# Side-chain replacements in a minibinder against FlgC

The starting design is a helical minibinder of 86 residues, modelled against the flagellar basal-body rod protein FlgC.

Target sequence: MSLLSIFEIAGSALSAQSQRMNVSASNMANADSVAGPDGQPYRARQVVFQVNPPAGQAFGQEIGGVRVAGVVEDQSPFKKIYDPKHPMADAQGYVNMPNVDPVAETVNMIAASRSYQANVEVLNTAKQLMLKTLTIGQS

Starting binder sequence: SDEEVVKENYRAFKRRYKAESLSELTVEEIEALNINQLLALLAYTTKMLRANMSDPELHARLKRVRRNILRILREKMEEAERRANQ

On binder helix 4, L39, L42 and T46 cover a nonpolar surface formed by target M28, P102, M109 and I110, while R50 hydrogen bonds to the target backbone. Binder M53, in the following loop, lies among target D32, V34, H86 and M97. Helix 5 runs from target D32 toward K127, and helix 1 meets target I110 and R114.

All structures are computed, and each effect reflects a predicted assessment of the interface, not a measurement. Each variant is made from and compared with the baseline, the best design up to that point.

## The surface around target M28 and P102

Replacing R with I at binder position 66 is predicted to impair binding. On helix 5, R66 forms a salt bridge with target D32 and hydrogen bonds to the backbone of target M28 and A29, whereas I66 keeps no steady contact. Binder K63 takes over the salt bridge, which suggests that the lost backbone bonding matters more. R66 stays.

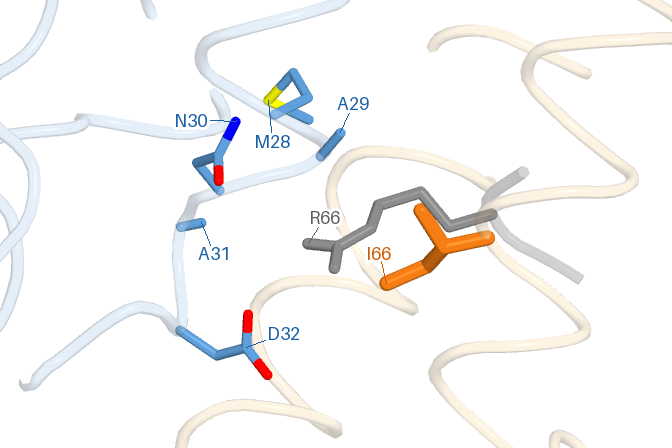
R to I at position 66 beside target M28, A29 and D32, with the old side chain gray, the new one orange and target residues blue. Dashes in these pictures mark polar contacts in a single prediction; only those that persist from model to model count as bonds in the text.

The variant with T to V at position 46 comes out far ahead in the prediction and becomes the baseline. Both side chains lie against target M28 and P102, and valine also reaches A31. Valine has a methyl where threonine has a hydroxyl, so the gain plausibly comes from removing a polar group from a nonpolar site with little change in size.

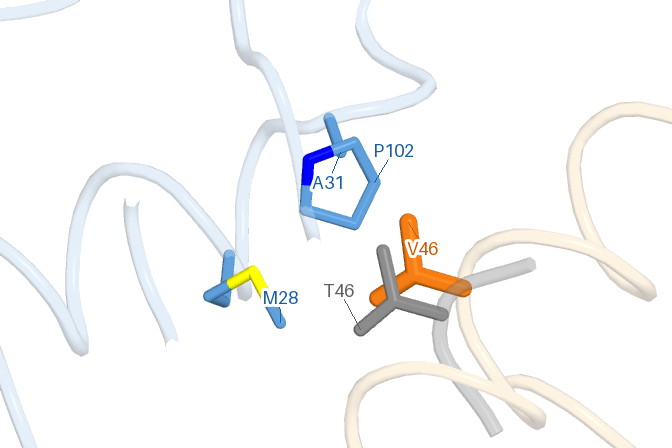
T to V at position 46, with target M28, A31 and P102.

With A to Q at position 43, on helix 4, the design falls far behind in the prediction. Alanine touches target P102, while glutamine meets T106 instead. The binder shifts, and its D2 loses a salt bridge to target R114, although new contacts form elsewhere. A polar amide may be poorly accommodated on this largely nonpolar surface. The baseline keeps A43.

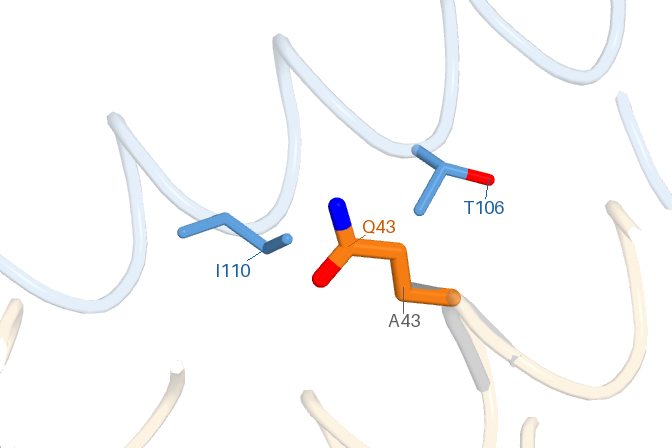
A to Q at position 43, with target T106 and I110 and the old binder superimposed on the new pose.

## Along the target helices

A to V at position 80 leaves predicted binding about the same. Near the end of binder helix 5, alanine only grazes target V120, and valine only grazes Q117 and V120. The position seems too peripheral for the added bulk to matter, and the replacement is not kept.

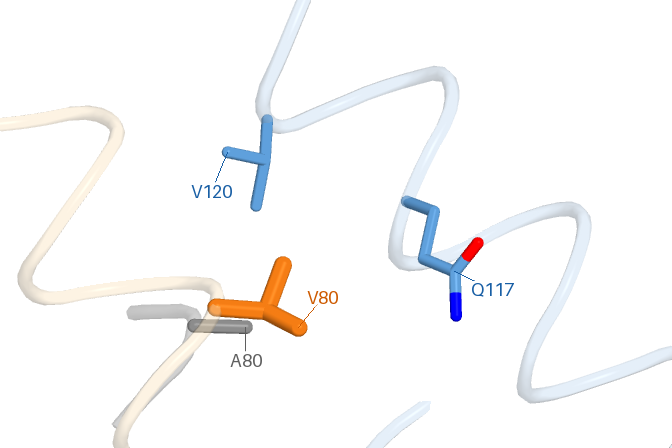
A to V at position 80, with target Q117 and V120.

L to F at position 42 comes out behind in the prediction, so L42 remains. Either residue contacts target M28 and M109, but with phenylalanine, binder L70 leaves target A25 and A29, and binder Q86 loses its hydrogen bond to target K127. The larger ring may disturb the seating of helix 5.

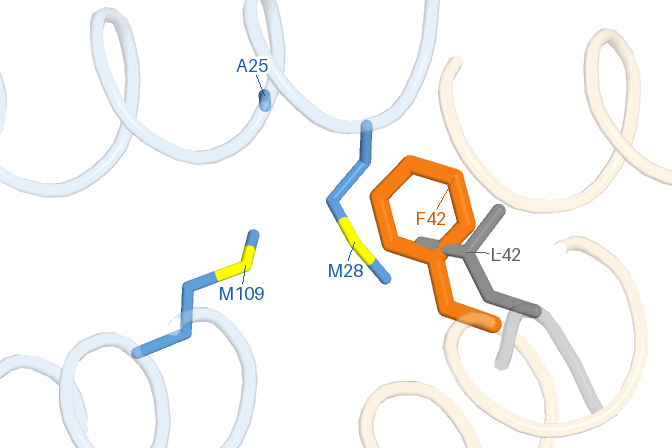
L to F at position 42, with target A25, M28 and M109.

## The loop between binder helices 4 and 5

M to Q at position 53 is predicted to impair binding greatly and is set aside. Methionine nestles among target D32, V34, H86 and M97, whereas glutamine makes no lasting contact. Since the two are similar in length, the nonpolar character of methionine probably holds it in this pocket.

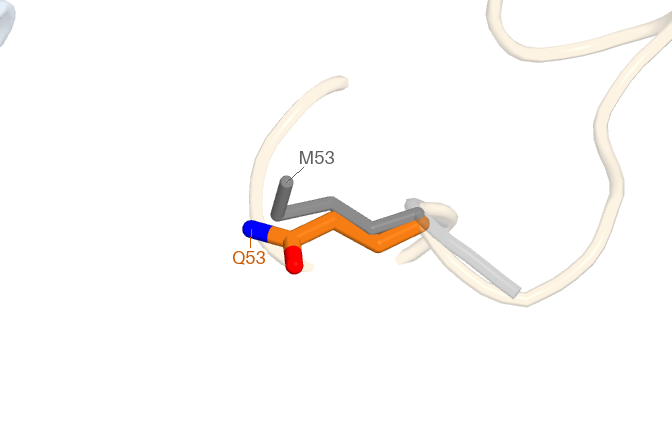
M to Q at position 53, with the old binder superimposed on the new pose and no target residue near enough to draw.

S to N at position 54 puts the design far behind in the prediction. Serine rests against target K85, while asparagine loses that contact and merely brushes D83. The loop may need a small residue here, though this modest change in contacts does not fully explain so large an effect. S54 is retained.

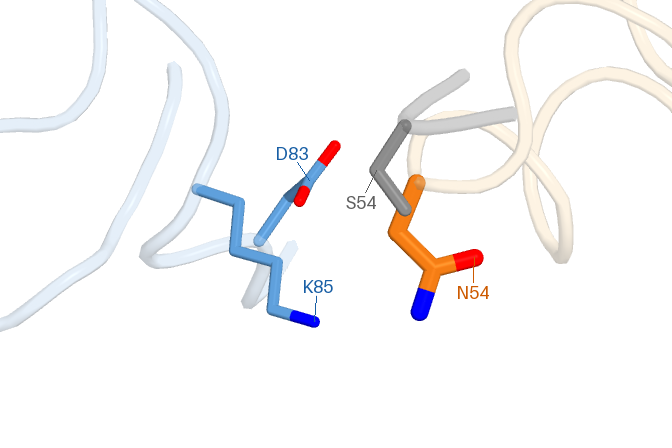
S to N at position 54, with target D83 and K85.

## The central face, from target P102 to S113 and M21 to D32

A to W at position 43 is predicted to improve binding, and it joins V46 in the baseline. Tryptophan preserves the contact that alanine makes with target P102 and extends over V103 and T106. Binder R50 also gains contact with target P102. Broader nonpolar coverage of this target helix is the likely benefit.

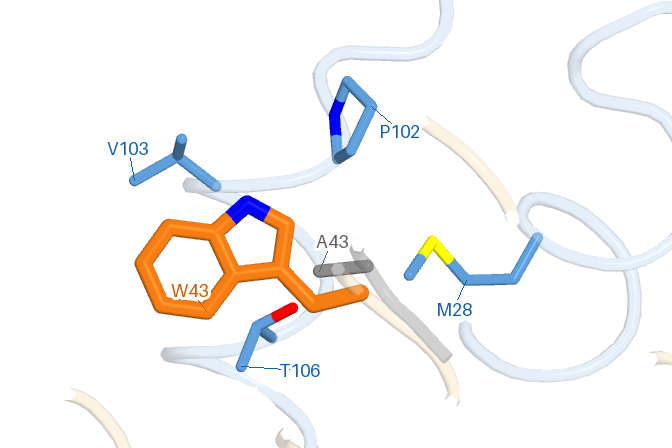
A to W at position 43, with target M28, P102, V103 and T106.

The variant with L to F at position 39 comes out about level in the prediction. Phenylalanine retains the contacts of leucine with target M109 and I110 and adds M21 and S113, while binder E81 no longer lies against target Y116. The site appears to accept either hydrophobic residue, and L39 stays.

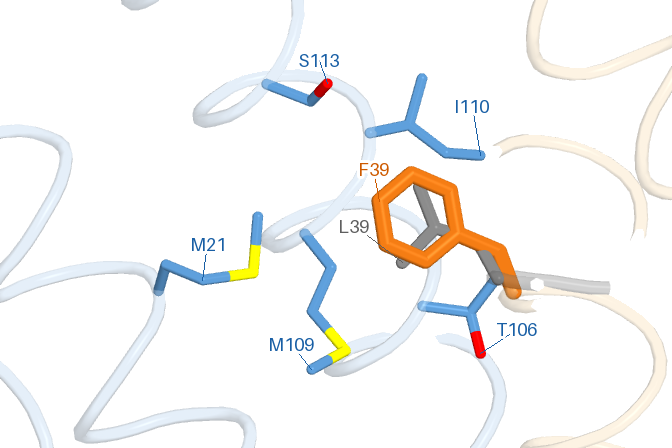
L to F at position 39, with target M21, M109, I110 and S113.

R to Q at position 66 makes little difference to predicted binding and is not adopted. Glutamine gives up the salt bridge to target D32 but still hydrogen bonds to the backbone of M28, and binder K63 picks up the backbone of target A29. Together with the isoleucine variant, this suggests that backbone bonding counts for more than charge here.

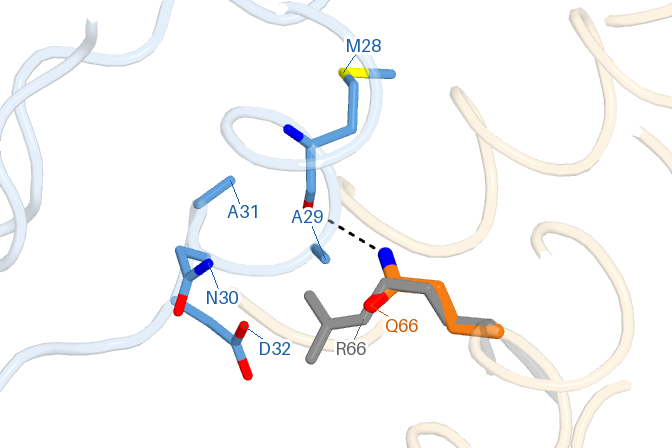
R to Q at position 66, with target M28, A29 and D32.

## Binder helices 1 and 4

Predicted binding is essentially unchanged by D to N at position 2. The salt bridge from aspartate to target R114 gives way to glancing contacts with I110 and R114. This ion pair at the rim seems to contribute little, perhaps because water competes for both charges. The baseline retains D2.

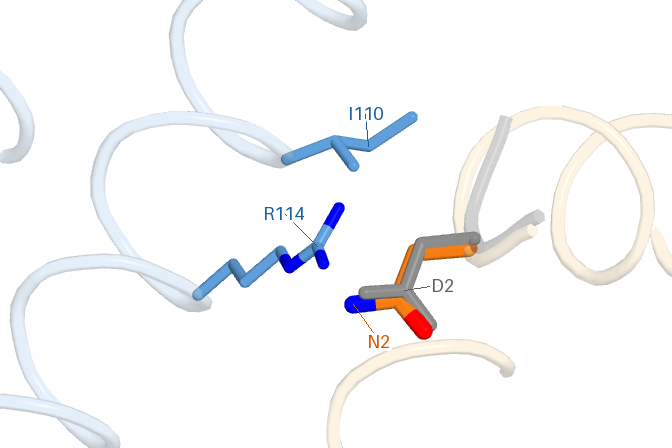
D to N at position 2, with target I110 and R114.

W to L at position 43 roughly ties with the baseline in the prediction, so W43 stays. Leucine covers target P102 and V103 as tryptophan does, but misses T106. Nonpolar contact with P102 and V103 may therefore be sufficient, with no need for an aromatic ring.

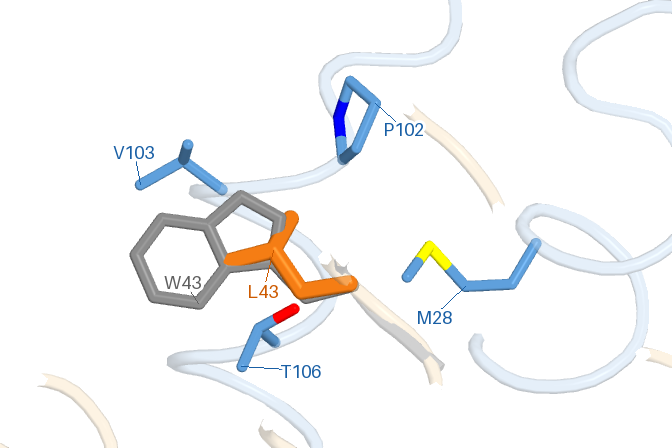
W to L at position 43, with target M28, P102, V103 and T106.

## Around target M97

M to Q at position 53, now on the baseline containing W43, again comes out far behind in the prediction. The contacts of methionine with target D32, V34, H86 and M97 vanish, and glutamine forms no stable substitute. The added coverage on helix 4 apparently cannot compensate, and M53 is kept.

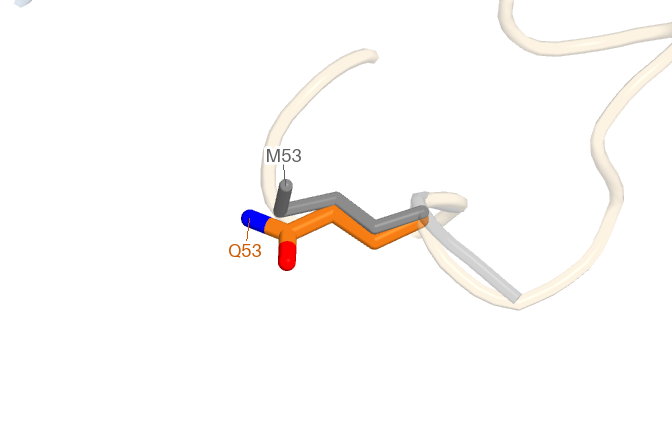
M to Q at position 53, with the old binder overlaid on the new pose and no target residue within drawing distance.

R to W at position 50 is predicted neither to improve nor to impair binding appreciably. Arginine hydrogen bonds to the backbone of target A31, P98 and V100, but sits near the like charge of K79. Tryptophan keeps the bond to A31 and the contacts with M97 and P102, and also touches K79. Relief of charge repulsion may offset the lost hydrogen bonds. R50 remains.

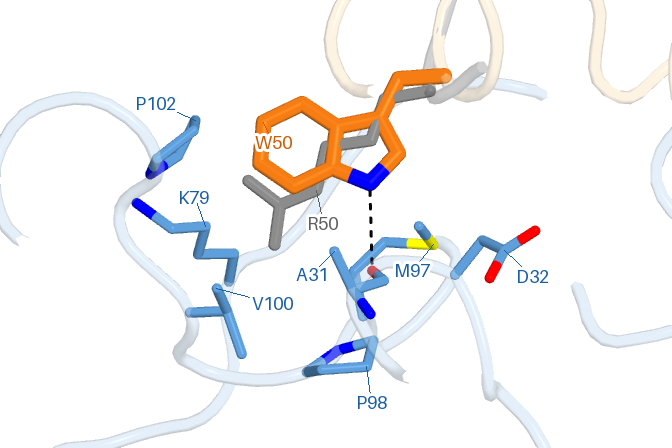
R to W at position 50, with target A31, K79, M97, P98, V100 and P102.

## The binder C terminus and the middle of helix 4

Q to W at position 86 has no clear effect on predicted binding and is not carried forward. The terminal glutamine makes a backbone hydrogen bond with target K127, whereas tryptophan only skims that residue. A chain end is often mobile, which may explain the indifference.

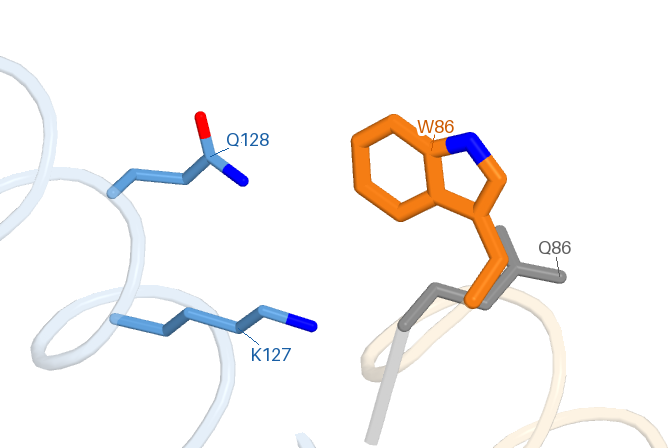
Q to W at position 86, with target K127 and Q128.

V to F at position 46 is predicted to impair binding severely, and V46 stays. Phenylalanine contacts target M28 and P102, as valine does, along with A31. However, binder W43 loses target P102, and binder R50 loses its close fit against target A31 and its hydrogen bond to P98. The ring probably crowds its neighbours out of place.

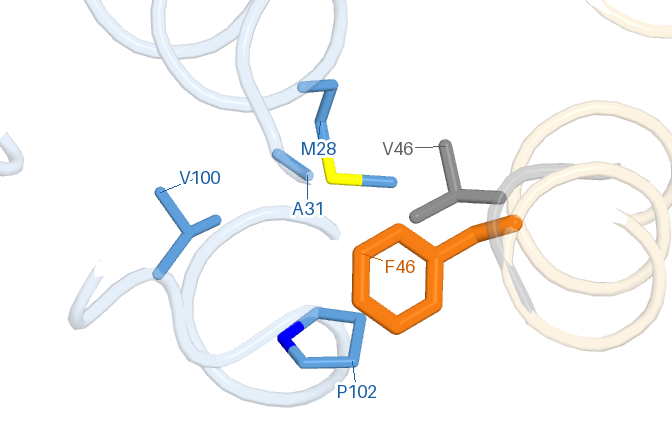
V to F at position 46, with target M28, A31, V100 and P102.

## The whole interface

The best design carries T to V at position 46 and A to W at position 43. It comes out far ahead of the starting design in the prediction, and its interface is modelled with confidence.

Final binder sequence: SDEEVVKENYRAFKRRYKAESLSELTVEEIEALNINQLLALLWYTVKMLRANMSDPELHARLKRVRRNILRILREKMEEAERRANQ

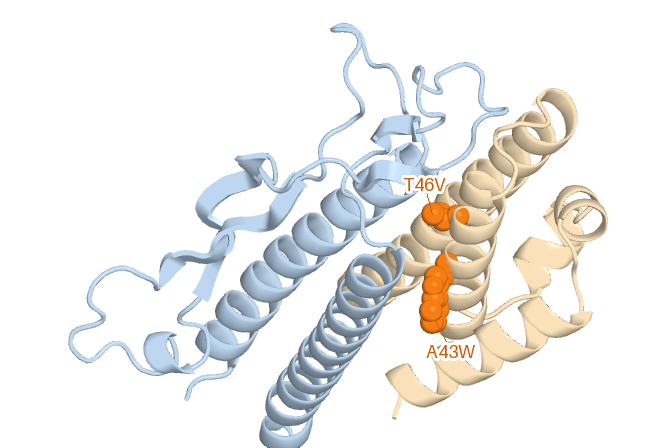
The final complex, with the target pale blue, the binder pale orange and the replaced side chains W43 and V46 as orange spheres.

Against FlgC, the predictions favor a nonpolar face on binder helix 4, sized to fit target M28, P102, V103, M109 and I110. They prefer compact valine at position 46, leucine over phenylalanine at 42, and a sizeable hydrophobic residue such as tryptophan or leucine at 43. Position 39 accepts leucine or phenylalanine.

Around that face, they favor methionine at binder position 53, in the pocket by target V34 and M97, and serine at 54. Side chains able to hydrogen bond to the target backbone suit positions 50 and 66, with or without a charge. Peripheral positions 2, 80 and 86 are insensitive to the replacements tried. The predictions argue against polar side chains at 43, 46 and 53, phenylalanine at 42 and 46, asparagine at 54 and isoleucine at 66.